# Substitutions in a minibinder against UreE

The target is the bacterial urease accessory protein UreE.

Target sequence: MIVEEIQGNIANLSNSEKQKHVEKVYLENSDLVKRIQRVVTDHGTEIGIRLKQPIDLQYGDILYADDHNMIIVDVNSEDLLVIQPRTLQEMGDIAHQLGNRHLPAQFTETEMLVQYDYLVEDLLKSLGIPYVREDRKVNKAFRHIGHSHD

Starting binder sequence: GVEEQLAQMAEVEELLVRLLGVGPRSPVFKRLLALVLSYLPNEDMKNQLRSRALNGKVDERFLARVLRNAFPLVSEERRRETARRIMERARRQ

Predicted structure:
């Protein structure tokens, strides 16, 4: 099966639309930016992804759907440093320092997320900035600054 | 305890070496995968291992995470060495 377009995202479906049989493609975070790739679903179905649009894949993207079945993108968990600054000043400081190291990051309202790196962990310890190391699903790719589909 | 996890980790090492050595097109792949998965308590890690093994994307860093998930009482140093050894042995098959 060849998939050339994303047909939507499960986040935008009603509950009745979600009642189909679901087959999943589990992607690595680094695979979310790949518009051309061959993958195998959790049911053993081989899929060629060949997106014509300059977009990233993300959690919940619908690759295929019919009346009874759909194939969606899921993500494998990432080994993260979840940085939990206590103040805006701490967030600003650590975000600036890690940005200077060219580390991709994502943010929640209170957290900075980076992929685990022991040198980053050592830096956080030396600065006394609270963090935890945990496995977490990340819905979107960690992108380096300057990478664009255009 | 630790001694039980060390024994189970040695069993998982042997299964993983065989699993990665035969690859997803082997008739024994599904059976070997099921045996490895039986040691994992976390459904997310089971799904990740299944996905990576089917797609030929198992590496040393990921195996260290699998072993951390399955055998948390074993030291990180021993888990890392085991992960490296699994990859080395699987490549030689």

All structures and binding effects described here are computed, not measured.

## Q48H

Q48H, in the binder's third helix, brings a large predicted gain. The glutamine rests against target loop residues N76 and S77. Histidine keeps the N76 contact and also lies against target E28, with which it forms a hydrogen bond. Pairing a ring NH with this carboxylate probably outweighs the loss of a hydrogen bond between binder D44 and target S77. The variant becomes the template, the design on which further substitutions are made.

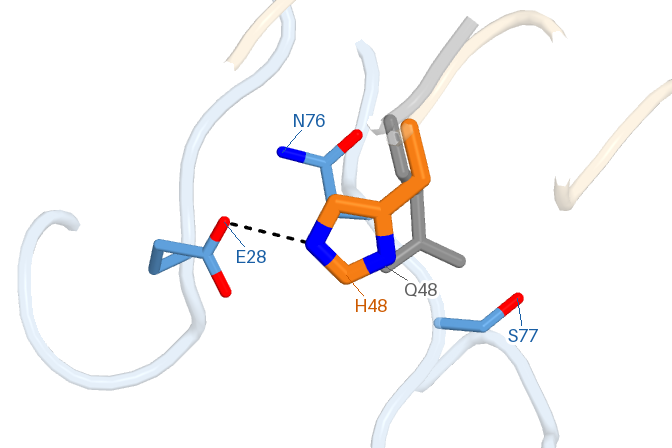
Q48H is shown with the old side chain in gray, the new one in orange, and target E28, N76 and S77 in blue. These views use one predicted model apiece and draw its polar contacts as dashes; only those that persist from model to model count as bonds in the text.

## R52P and R68K

Together, R52P and R68K are predicted to be severely damaging. In the template, R52 in helix 3 forms a salt bridge with target E28, and R68 in helix 4 pairs with target D79. The variant cannot be placed reliably on the target. Proline removes a charge and may distort the helix, while lysine offers less reach than arginine, but their effects cannot be separated. The template stays.

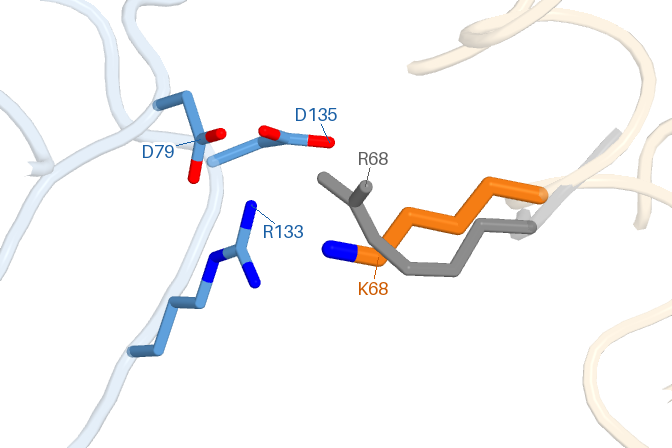
R68K appears beside target D79, R133 and D135, with the variant laid onto the template's pose.

## A7P, G21A, N42S and H48V

With A7P, G21A, N42S and H48V, predicted affinity decreases. The first three sit in binder helix 1 and a loop, without lasting target contacts. Valine at 48 still touches target N76 but cannot hydrogen-bond to E28, and binder D44 loses a salt bridge to target K137. Those losses may contribute, as may a proline within a helix. None of the substitutions is kept.

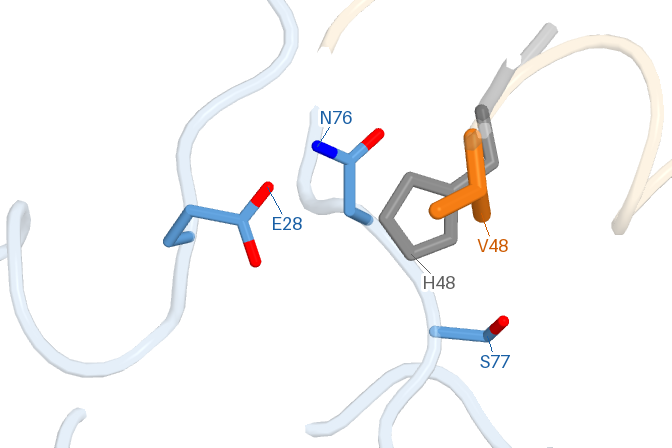
H48V is shown with target E28, N76 and S77.

## S51R and N55F

The variant carrying S51R and N55F is expected to be a much weaker binder and is set aside. In helix 3 of the template, S51 and N55 hydrogen-bond to the target backbone at Y26 and V40, respectively. Two bulky replacements a turn apart may crowd this close approach, although no dependable model of the complex is available to show it.

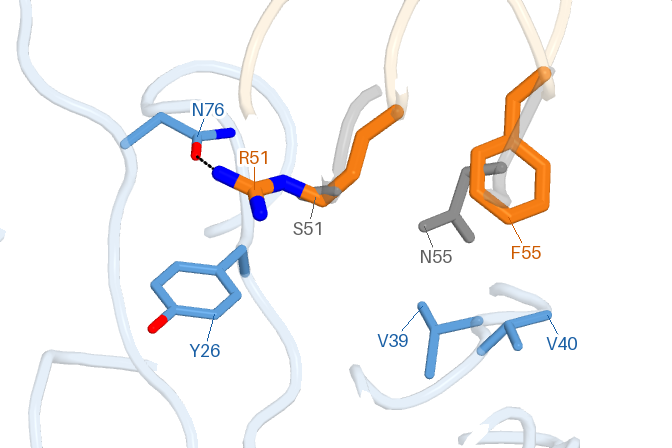
S51R and N55F are drawn with target Y26, V39, V40 and N76.

## R68F

R68F alone causes a large predicted loss, leaving the template unchanged. Binder R68 pairs with target D79 while lying near the like charge of target R133. Phenylalanine removes both attraction and repulsion, and the binding orientation becomes uncertain. In this template, the salt bridge appears to be worth more than the repulsion costs.

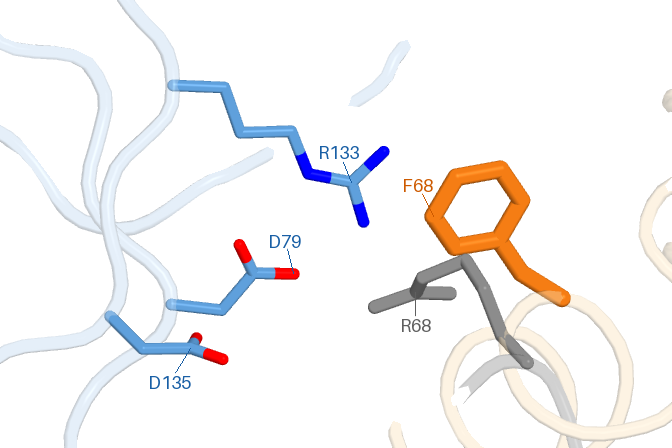
R68F is shown near target D79, R133 and D135.

## S51R, K57R, R68F and N69H

Combining S51R, K57R, R68F and N69H is predicted to be highly advantageous. Binder R51 lies against target Y26 and hydrogen-bonds to N76 in place of the Y26 backbone, while binder F68 rests on target R133. In the binder's loop, R57 preserves the salt bridge to target D31, though close to the positive K34. H69 in helix 4 preserves a hydrogen bond to target D135.

The binder also shifts: its N47 leaves target Y26, its R61 and E76 reach target Y116, and E76 pairs with target R133. S51R and R68F both featured in earlier losses, so their value seems to depend on their neighbors, perhaps through this new seating. All four substitutions enter the template.

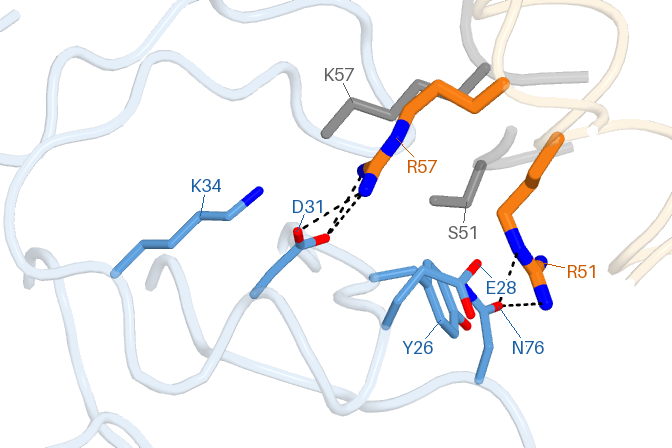
S51R and K57R appear with target Y26, E28, D31, K34 and N76.

## G23S, L37A, R51S and F68R

Predicted affinity decreases sharply with G23S, L37A, R51S and F68R. Binder positions 23, in a loop, and 37, in helix 2, make no persistent target contact. The restored S51 and R68 recover their bonds to the target's Y26 backbone and D79, but the binder moves and its E76 loses hold of target Y116 and R133. The recovered contacts may be a poor exchange for those lost. The template is retained.

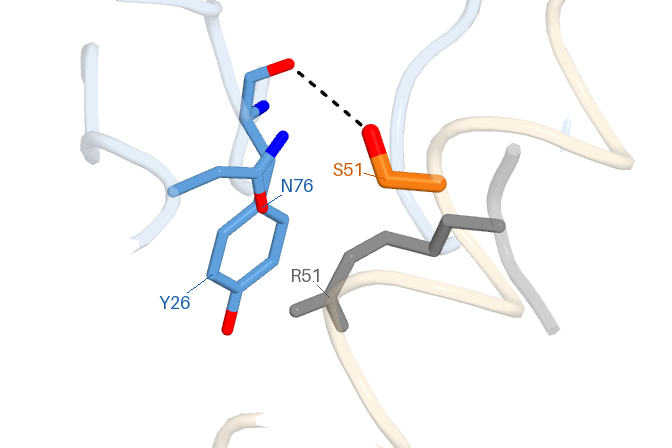
R51S is shown beside target Y26 and N76.

## M45H and F68W

A large predicted loss follows M45H and F68W, and neither is carried forward. In the template, M45 in helix 3 only grazes target D135, whereas F68 sits against target R133. The larger tryptophan ring might not fit there, but the variant's placement is too uncertain to assign a cause.

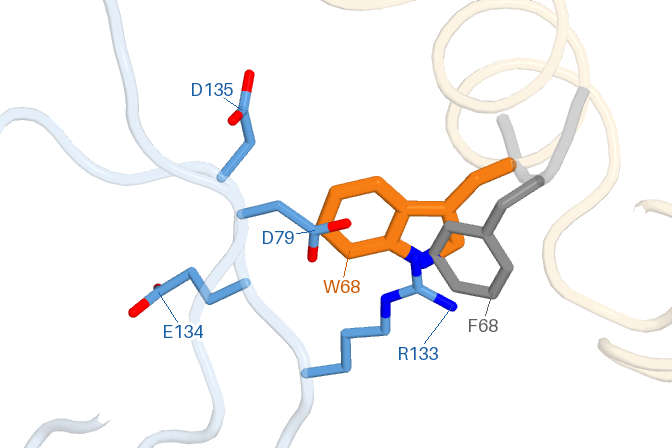
F68W is drawn with target D79, R133, E134 and D135.

## R51E

On its own, R51E is predicted to be very damaging. The template's arginine lies against target Y26 and hydrogen-bonds to N76; with glutamate, no convincing complex emerges. A shorter, negative side chain probably cannot reproduce these contacts and may be repelled by the target's acidic surface. R51 stays.

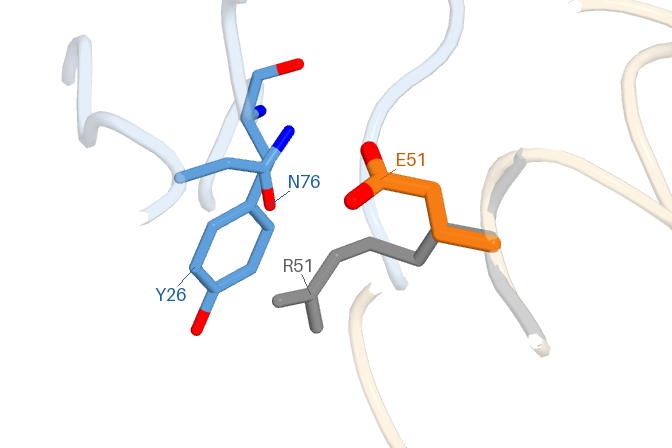
R51E appears with target Y26 and N76, with the variant overlaid on the template's pose.

## R50H, R51S, R57K and F68R

R50H, R51S, R57K and F68R are expected to give a far weaker binder. Position 50 in helix 3 has no stable target partner, and binder K57 maintains the bridge to target D31. Binder S51 returns to the target's Y26 backbone, and R68 pairs with target D79 and D135. Again the binder shifts and its E76 releases target Y116 and R133, suggesting that local salt bridges can come at the expense of contacts elsewhere. The template stands.

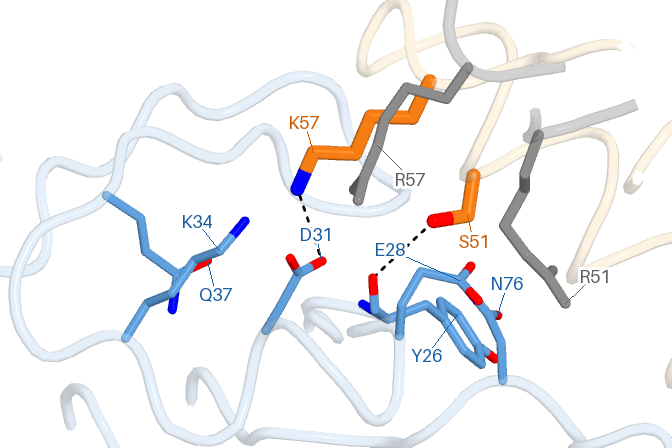
R57K and R51S are shown with target Y26, E28, D31, K34, Q37 and N76.

## R52H and E76R

When R52H accompanies E76R, predicted affinity decreases steeply. The template's R52 pairs with target E28, and its E76, in helix 5, with target R133. Histidine is shorter than arginine and mostly neutral, while arginine at 76 would face another positive charge. Either mismatch could explain why the variant finds no well-defined position, and both substitutions are dropped.

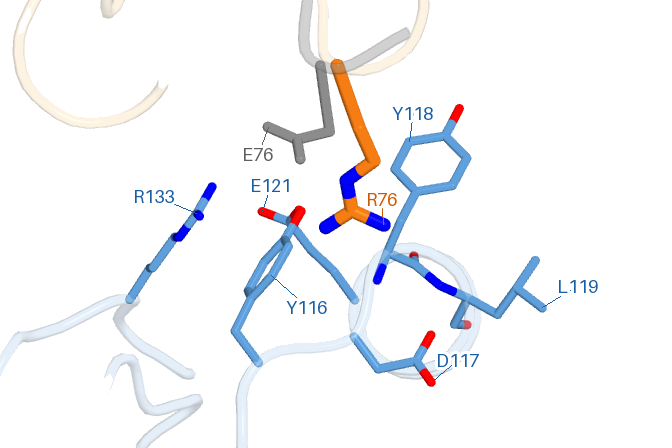
E76R is shown near target Y116, Y118, E121 and R133, with the variant laid onto the template's pose.

## R51Y and E76D

The pair R51Y and E76D produces a large predicted loss and is not adopted. No trustworthy binding geometry results. Tyrosine may be too rigid to engage target Y26 and N76 as arginine does. Aspartate keeps the charge of glutamate but, being a carbon shorter, may fall short of target Y116 and R133.

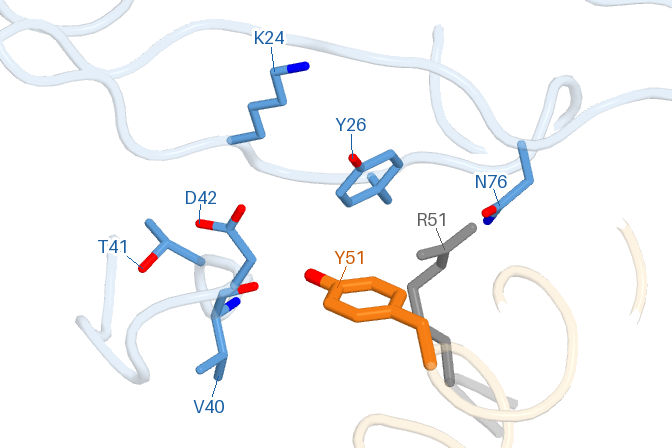
R51Y appears among target K24, Y26, V40, D42 and N76, with the variant superimposed on the template's pose.

## H48V and H69N

H48V with H69N is predicted to be strongly damaging. Binder V48 retains contact with target N76 but gives up E28, and binder R52 no longer lies against E28 either. Binder N69 merely brushes target D135, to which histidine was hydrogen-bonded. Poorer engagement of these carboxylates is a plausible cause, though each substitution's share is unknown. Both histidines remain in the template.

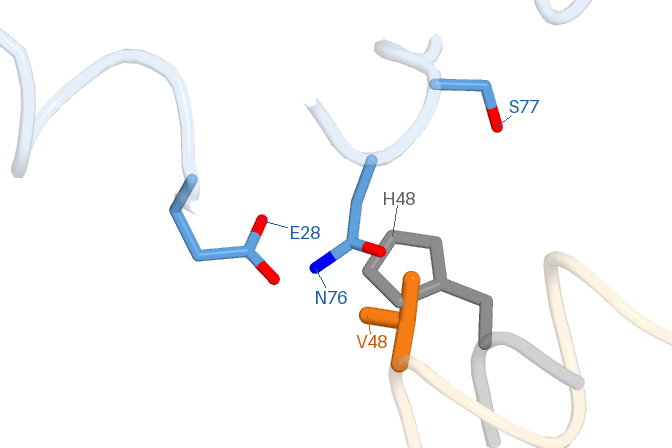
H48V is drawn alongside target E28, N76 and S77.

## R80Y

The R80Y variant is expected to be a much weaker binder. In helix 5, the template's arginine only skims target Y118, whereas tyrosine settles against it. The added contact does not explain the loss, and it shows that closer packing need not raise predicted affinity. R80 is kept.

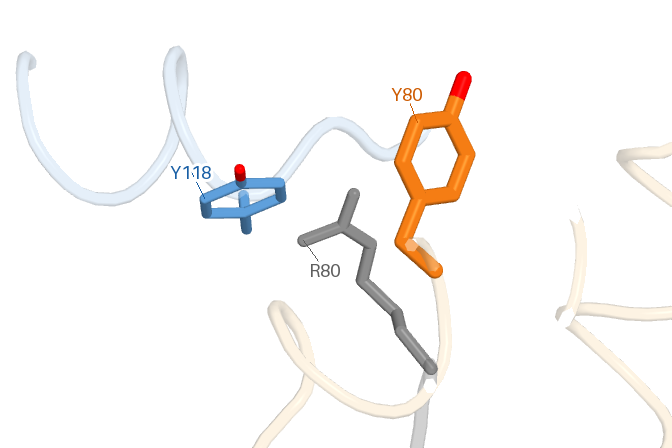
R80Y is shown with target Y118.

## R57E

Predicted affinity decreases greatly with R57E. The binder's loop arginine forms a salt bridge with target D31 while sitting near target K34. Glutamate might suit K34, but it would confront D31, and the modelled complex becomes unreliable. Complementing the aspartate appears to matter more, and the template keeps R57.

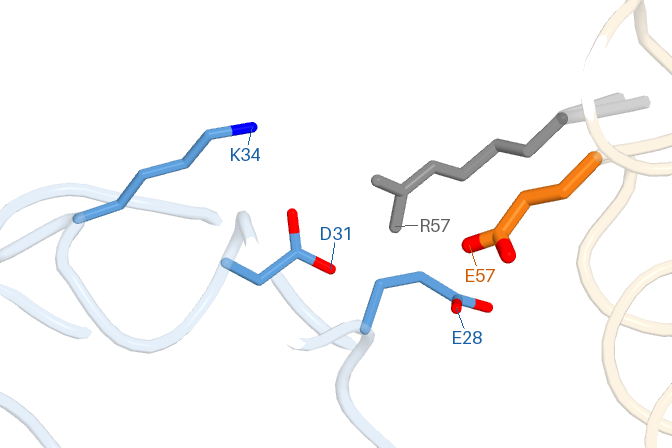
R57E appears with target E28, D31 and K34, with the variant placed in the template's pose.

## H48A and R51I

Introducing H48A and R51I leads to a large predicted loss. Neither nonpolar side chain can supply the template's hydrogen bonds, from H48 to target E28 and from R51 to target N76. The variant has no clear binding mode, so a need for polar groups here remains an inference. The template is unchanged.

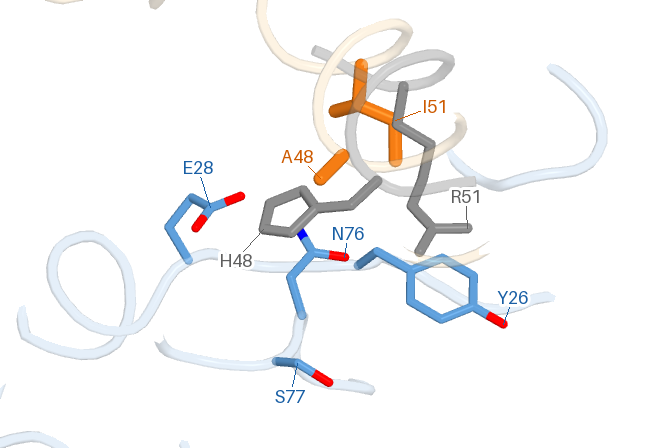
H48A and R51I are shown with target Y26, E28, N76 and S77.

## L37E and L73K

With L37E and L73K, predicted affinity increases. Neither binder position, 37 in helix 2 or 73 in a loop, touches the target consistently before or after, so the contacts do not account for the gain. Exchanging leucines for charged residues might favor the binder's own fold or surface. Both substitutions join the template.

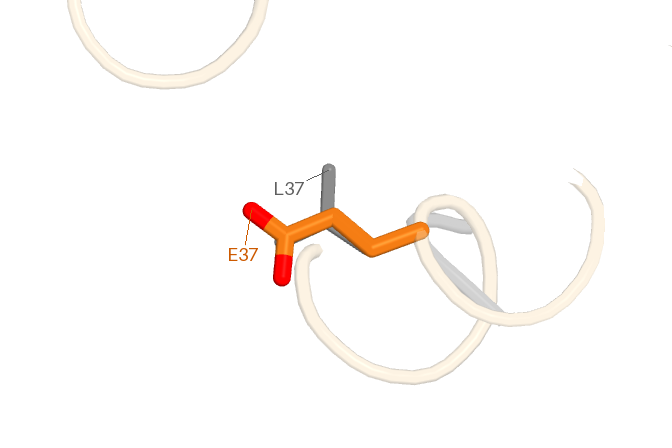
L37E is shown with no target residue near enough to be drawn.

## D44E, F68R, H69S and R92S

The combination of D44E, F68R, H69S and R92S is predicted to be heavily damaging. Binder E44 in helix 3 keeps the hydrogen bond to target S77, and position 92 in helix 5 has no lasting contact. Binder R68 presses a like charge against target R133, now without a compensating salt bridge. Binder S69 loses target D135, and binder E76 slips off target Y116. These changes probably contribute together, and the template is retained.

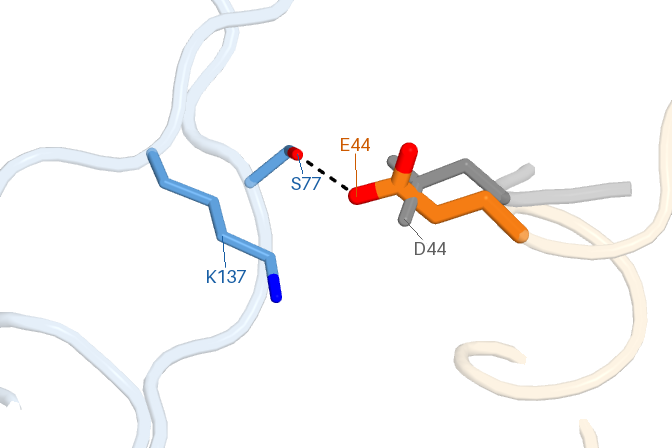
D44E is drawn with target S77 and K137.

## The final design

The best design carries L37E, Q48H, S51R, K57R, R68F, N69H and L73K. Its interface is modelled with confidence, and it is expected to be a much stronger binder than the starting design.

Final binder sequence: GVEEQLAQMAEVEELLVRLLGVGPRSPVFKRLLALVESYLPNEDMKNHLRRRALNGRVDERFLARVLFHAFPKVSEERRRETARRIMERARRQ

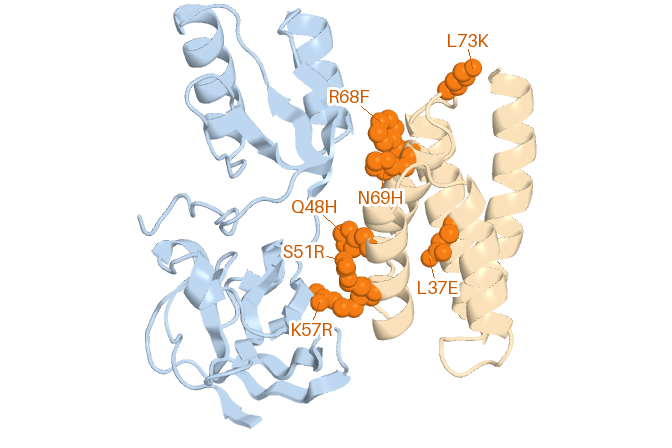
The whole final complex shows the target in pale blue, the binder in pale orange, and side chains that differ from the start as orange spheres.

## What UreE wants from a binder

The predictions favor hydrogen-bond donors and positive charges opposite the target's acidic residues. In binder helix 3, they favor histidine at 48 and arginine at 52 around target E28, with arginine at 51 spanning target Y26 and N76. Binder position 57 suits a positive side chain facing target D31. In helix 4, R65 and H69 engage target D135 and R61 reaches the Y116 backbone, although positions 61 and 65 were never varied.

Around target R133, the preference changes to phenylalanine at binder position 68 and glutamate at 76, which also touches target Y116. Phenylalanine is favored in the company of R51, R57 and H69, but not when introduced alone. Away from the interface, the binder's E37 and K73 are favored as a pair.

The clearest things to avoid, according to the predictions, are glutamate at binder position 51 or 57 and tyrosine at 80. Combined substitutions also argue, less directly, against small nonpolar residues at 48, proline within helices, replacing R52 or H69, tryptophan at 68, and shortening E76 or reversing its charge.